Student: The target is a fluoroacetyl-CoA-specific thioesterase-like domain-containing protein from candidate division NC10: MSLYEGMTFGNAWRVTGTEAADRHGNPFVHVLTTPVVVEWMEEVATAGVQPHLSEGQGTVGSVVKMTHLAPTPIGLMVKVVAKLTHIDGRRLTFRIEAFDEVEKIAECRHERVIVDLTRFHEKAEKKVGGASRGDSADRPSEFA

The starting design is a 79-residue minibinder: GMTYDEEKGPLIFDTLEEAEKFTNKPFKEFHKMRMKILRAIKDGSASEEEIKKMAEEMEKKQDDFQENGIRYQILEKEN

Where do they meet?

Tutor: The binder's third strand pairs with the target's backbone at Thr8 and Gly10. Its first helix lies against target Met77, Lys79 and Glu101, and its second reaches target Trp13 and Arg14. All structures and binding effects here are computed, not measured.

Student: Take that design as the baseline. With M2S, is binding tightened or loosened?

Tutor: Seemingly neither, in the prediction. Neither methionine nor serine keeps a steady hold on the target from this spot in the binder's first strand. The baseline stays.

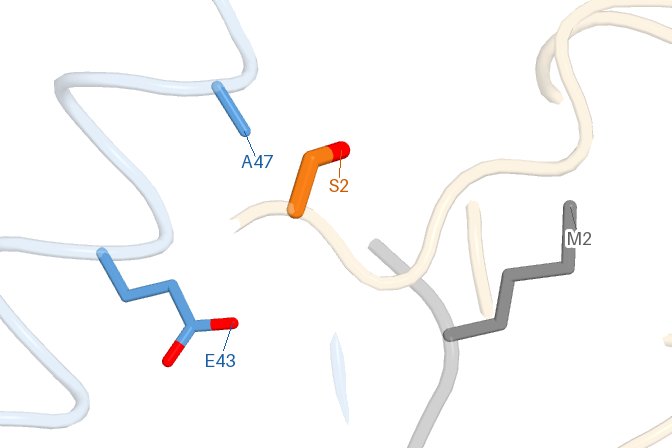
M2S near target Glu43 and Ala47, with the old binder overlaid on the new pose, the old side chain gray, the new one orange and target residues blue. Throughout, dashed lines are the polar contacts of just the one model drawn; only those that persist from model to model count as bonds in the text.

Student: What's the predicted effect of E59W?

Tutor: Negative. Glu59, in the binder's second helix, only grazes target Arg14. The tryptophan cannot be placed reliably, so contacts don't explain the loss.

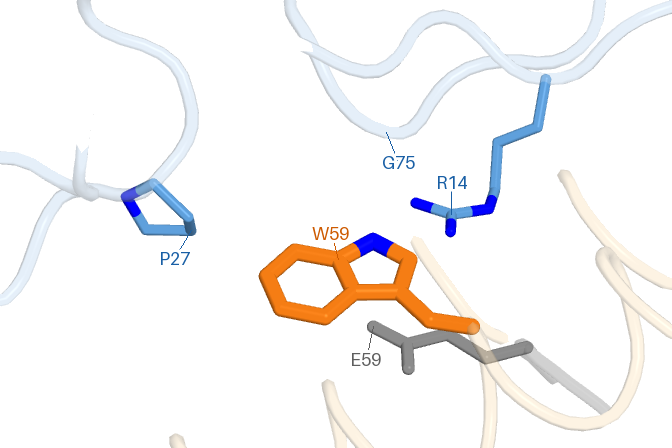
E59W with target Arg14, Pro27 and Gly75.

Student: Is the Q73S candidate worse at binding than the baseline?

Tutor: No, they're predicted to be comparable. Gln73, in the binder's third strand, rests against target Phe9 and hydrogen-bonds to His52. Serine keeps only the Phe9 contact, suggesting that the bond is dispensable.

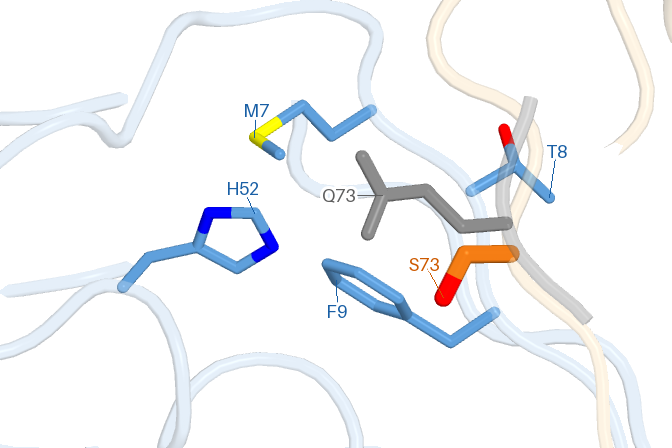
Q73S with target Phe9 and His52.

Student: Is the I74V candidate a tighter or a looser binder?

Tutor: Far tighter, by prediction, and it becomes the baseline. Both residues, in the binder's third strand, pair backbone to backbone with target Thr8 and lean against it. Valine keeps the branching that suits a strand while shedding a carbon. It may fit more comfortably, but the unchanged contacts don't explain so large a gain.

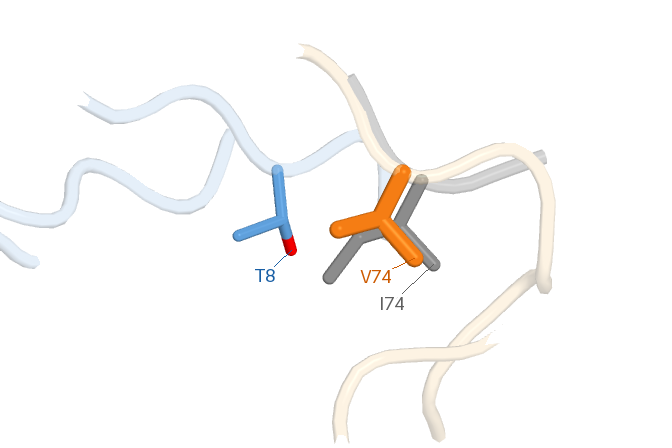
I74V with target Thr8.

Student: Where does I70A land relative to that baseline?

Tutor: Above it in predicted binding, so it is carried forward with I74V. This binder loop residue touches target Ala12 before and after. A methyl group apparently suffices, and isoleucine's extra bulk may get in the way.

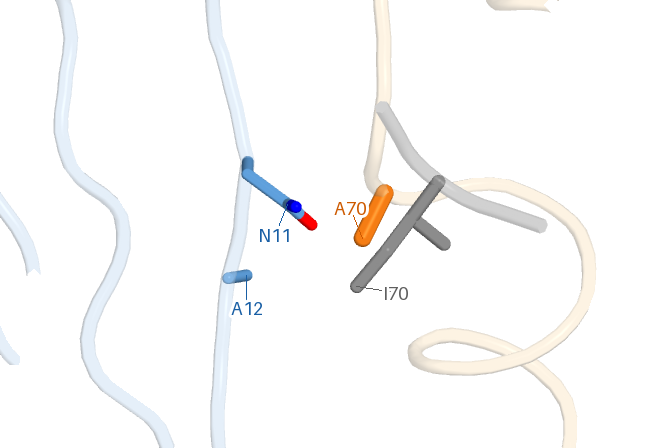
I70A with target Asn11 and Ala12.

Student: With T23V, is binding tightened or loosened?

Tutor: Neither, as modelled. Thr23, in the binder's first helix, hydrogen-bonds to target Lys79. Valine has a similar shape but no hydroxyl, and simply rests against that lysine, perhaps an even trade. Threonine stays.

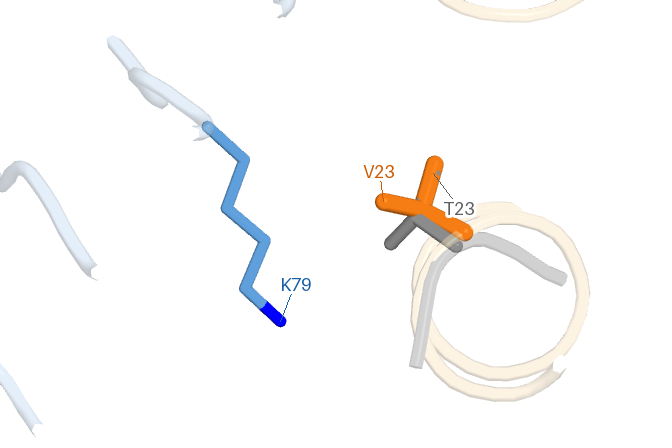
T23V with target Lys79.

Student: What's the effect of A70N?

Tutor: Strongly negative, in the prediction. Asparagine keeps the loop's contact with target Ala12 and adds hydrogen bonds to Asn11 and the Ala12 backbone. Those bonds may not repay the cost of stripping water from an amide and fitting it in.

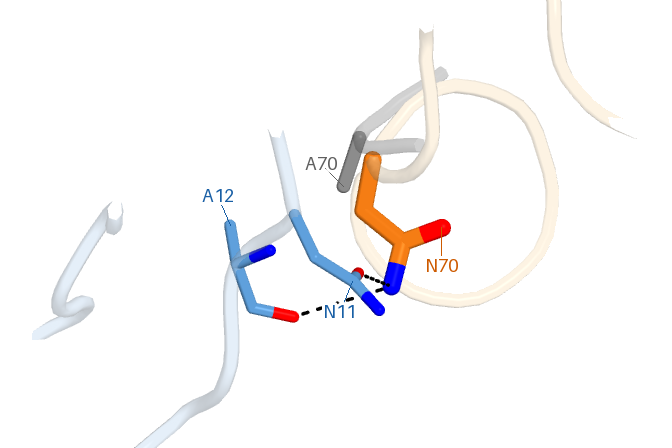
A70N with target Asn11 and Ala12.

Student: Is the A70Q candidate worse at binding than the baseline?

Tutor: Yes, it's predicted to be far worse. Glutamine still touches target Ala12, and also presses against Asn11 and hydrogen-bonds to it. Since alanine beats isoleucine and both amides, this position seems to prefer a small side chain, with polarity a possible further cost.

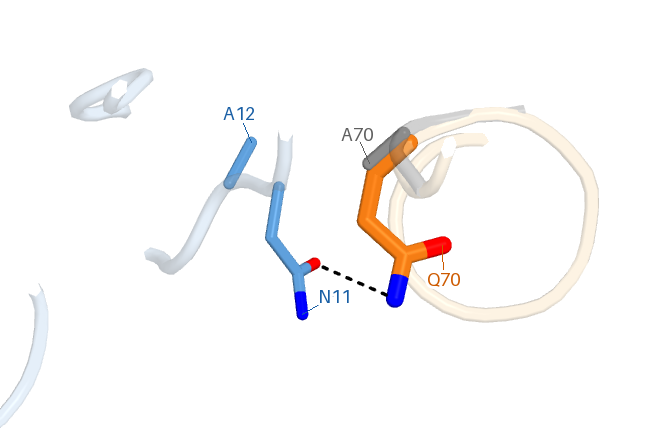
A70Q with target Asn11 and Ala12.

Student: Is the Q73F candidate tighter or looser?

Tutor: Neither; computed affinity is about the same. The ring keeps target Phe9 and reaches Met7, but loses the His52 hydrogen bond, while binder Gln66 gains contact with target Ala12. Added nonpolar contact brings no clear advantage.

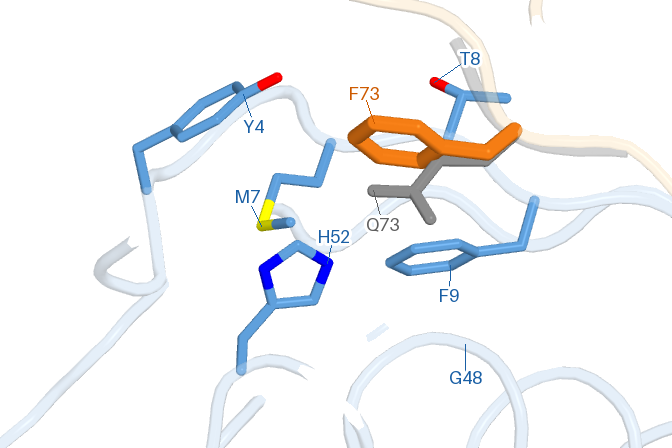
Q73F with target Met7, Phe9 and His52.

Student: Where does Q73M land?

Tutor: On par, by prediction. Methionine lies against target Phe9 and His52 without glutamine's hydrogen bond, and binder Gln66 again picks up target Ala12. The position looks tolerant, and the baseline keeps glutamine.

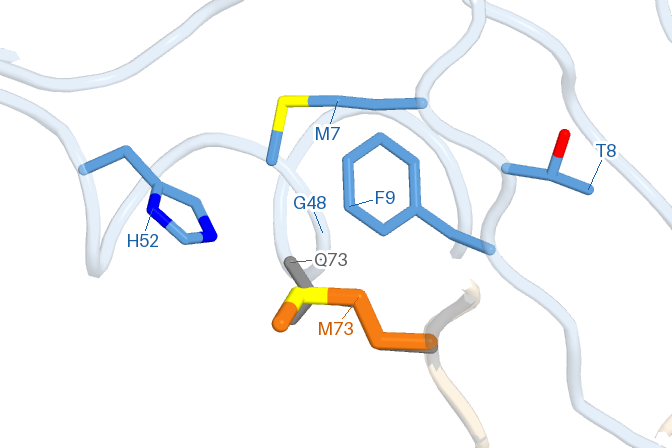
Q73M with target Phe9 and His52.

Student: With R34W, is binding tightened or loosened?

Tutor: Greatly loosened, by the look of the prediction. Arg34, in the binder's first helix, forms a salt bridge with target Glu101, hydrogen-bonds to the Gly75 backbone and lies along Leu76. Tryptophan retains only the Leu76 contact, suggesting that a bulky ring cannot stand in for arginine's charged, hydrogen-bonding tip.

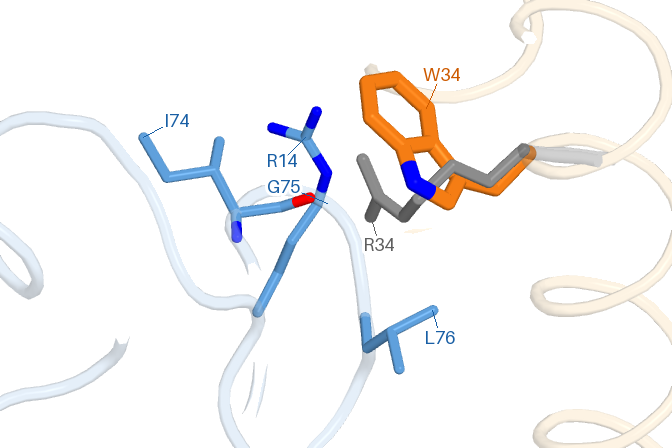
R34W with target Gly75 and Leu76, the old binder overlaid on the new pose.

Student: What's the predicted effect of P10R?

Tutor: Positive. Pro10, in the binder's second strand, has no lasting target contact. Arginine reaches target Phe9 and hydrogen-bonds to His52 and the Gly48 backbone, so its length and donor groups plausibly explain the gain. Binder Lys8 also meets target Pro51, and binder Gln66 meets target Ala12, while binder Gln73 loses its His52 bond. The baseline is now P10R/I70A/I74V.

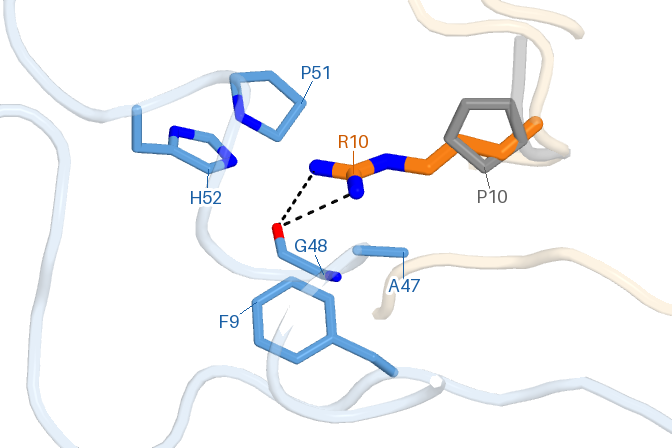
P10R with target Phe9, Gly48 and His52.

Student: On this baseline, does Q73M make binding worse?

Tutor: No, the predictions are comparable. Glutamine now touches just target Phe9; methionine adds Met7 and His52, and binder Leu75 reaches target Met1. Losses may offset this: binder Arg10 leaves target Phe9, binder Gln66 leaves target Trp13, and binder Glu59's backbone loses its hydrogen bond to target Arg14. Glutamine stays.

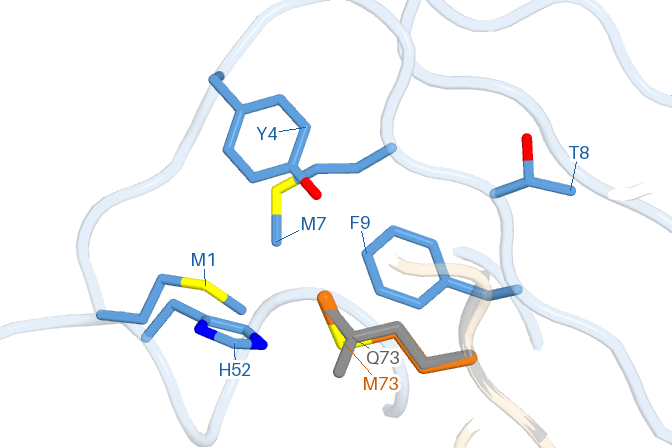
Q73M with target Met7, Phe9 and His52.

Student: Is the E78Y candidate tighter or looser?

Tutor: Neither; expected affinity roughly matches the baseline. Glu78, in the binder's terminal loop, forms a salt bridge with target Lys83, whereas tyrosine merely brushes Gly6 and Lys83. That charge pair apparently contributes little.

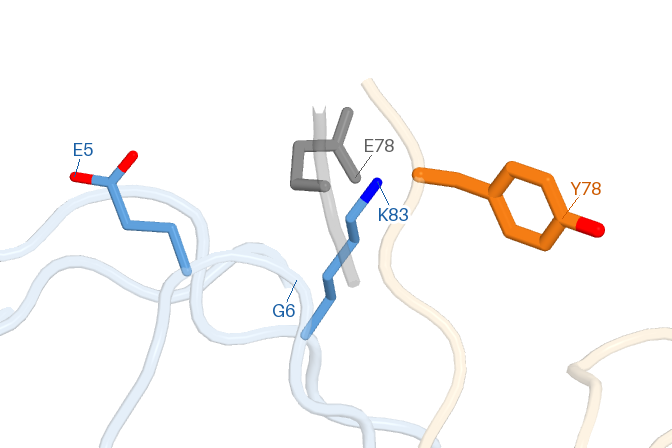
E78Y with target Gly6 and Lys83.

Student: Where does E78G land?

Tutor: On par, as computed. Glycine gives up the salt bridge and forms a backbone-to-backbone hydrogen bond with target Gly6, perhaps helped by its flexibility. The baseline is unchanged.

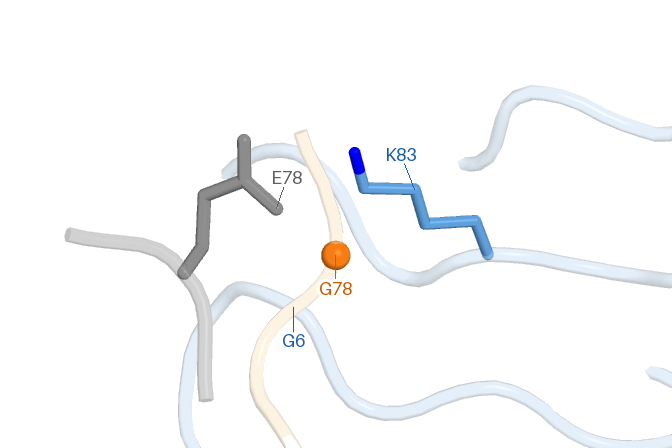
E78G with target Gly6 and Lys83, the old binder overlaid on the new pose.

Student: With L16V, is binding tightened or loosened?

Tutor: Seemingly neither, in the model. Leu16, in the binder's first helix, skims target Thr8 and Val81, and the shorter valine skims only Thr8. There is probably little to lose.

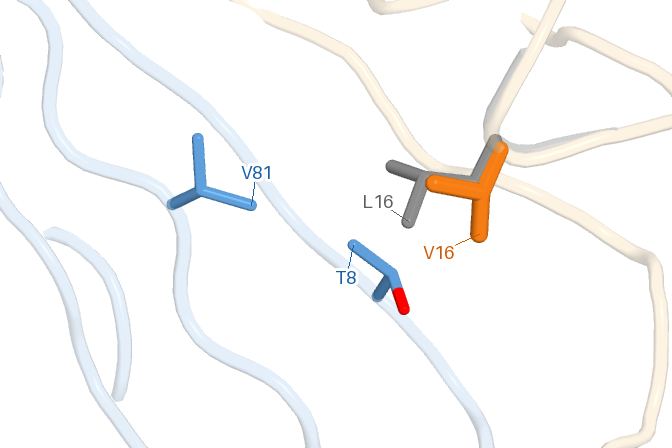
L16V with target Thr8 and Val81.

Student: What's the effect of K77S?

Tutor: Neutral, by prediction. Lys77, in the binder's terminal loop, lies against target Tyr4, while serine sits against Gly6 instead. Neither length nor positive charge seems essential here, and the replacement is not kept.

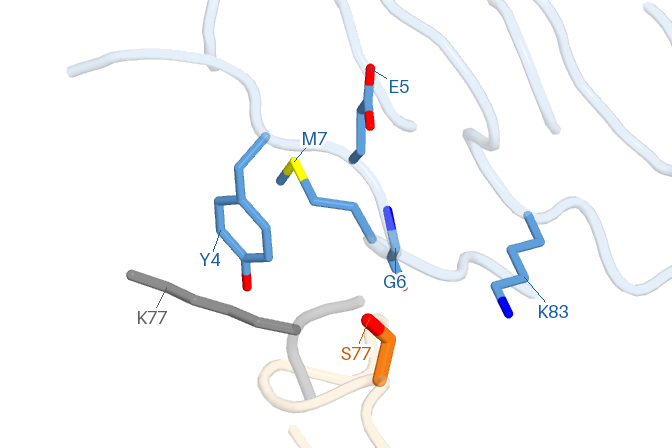
K77S with target Tyr4 and Gly6.

Student: Is the E78N candidate worse at binding than the baseline?

Tutor: No, they're predicted to be comparable. Asparagine loses the salt bridge to target Lys83 and finds no steady contact in return, further suggesting that the bridge is optional.

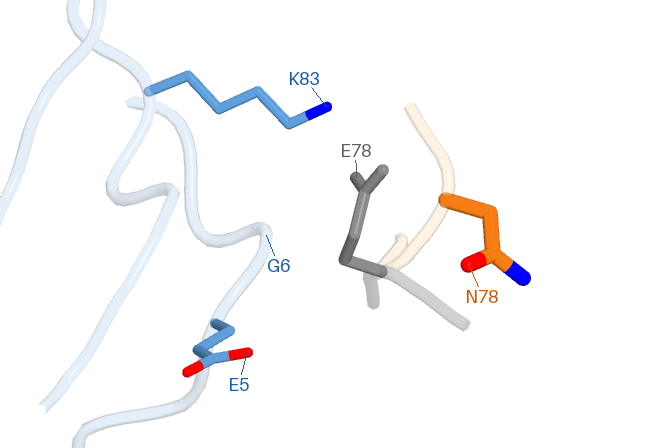
E78N with target Gly6 and Lys83.

Student: Which candidate ranks best overall?

Tutor: P10R/I70A/I74V, with a confidently modelled interface and far better predicted binding than the start: GMTYDEEKGRLIFDTLEEAEKFTNKPFKEFHKMRMKILRAIKDGSASEEEIKKMAEEMEKKQDDFQENGARYQVLEKEN

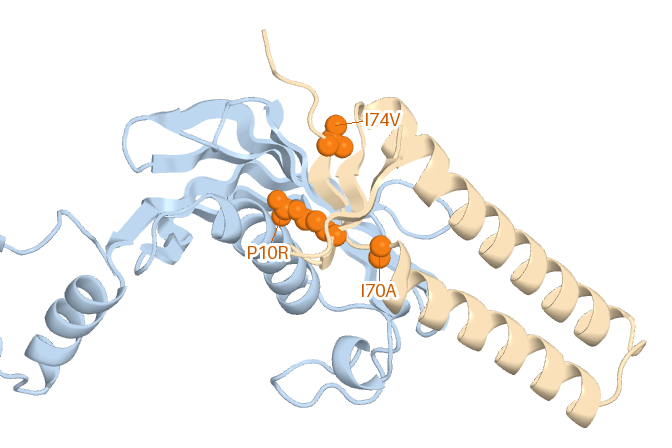
The whole final complex, with the target pale blue, the binder pale orange and side chains that differ from the start as orange spheres.

Student: So what does this target want from a binder?

Tutor: The predictions favor a strand paired with target Thr8 and Gly10, with valine at binder position 74 and a small residue, alanine, at loop position 70. They also favor arginine at binder position 34, facing target Gly75 and Glu101, and at position 10, reaching target Phe9, Gly48 and His52.

The modelled interface also has binder Phe27 and Phe30 against target Met77, binder Gln62 bonded to target Gly75 and Glu101, and binder Asp63 and Gln66 engaging target Arg14, though no replacement tests them. Binder positions 2, 16, 23, 73, 77 and 78 tolerate the replacements tried without clear benefit.

The predictions argue against tryptophan at binder positions 34 and 59, and against larger side chains at 70, especially amides, even when they add hydrogen bonds.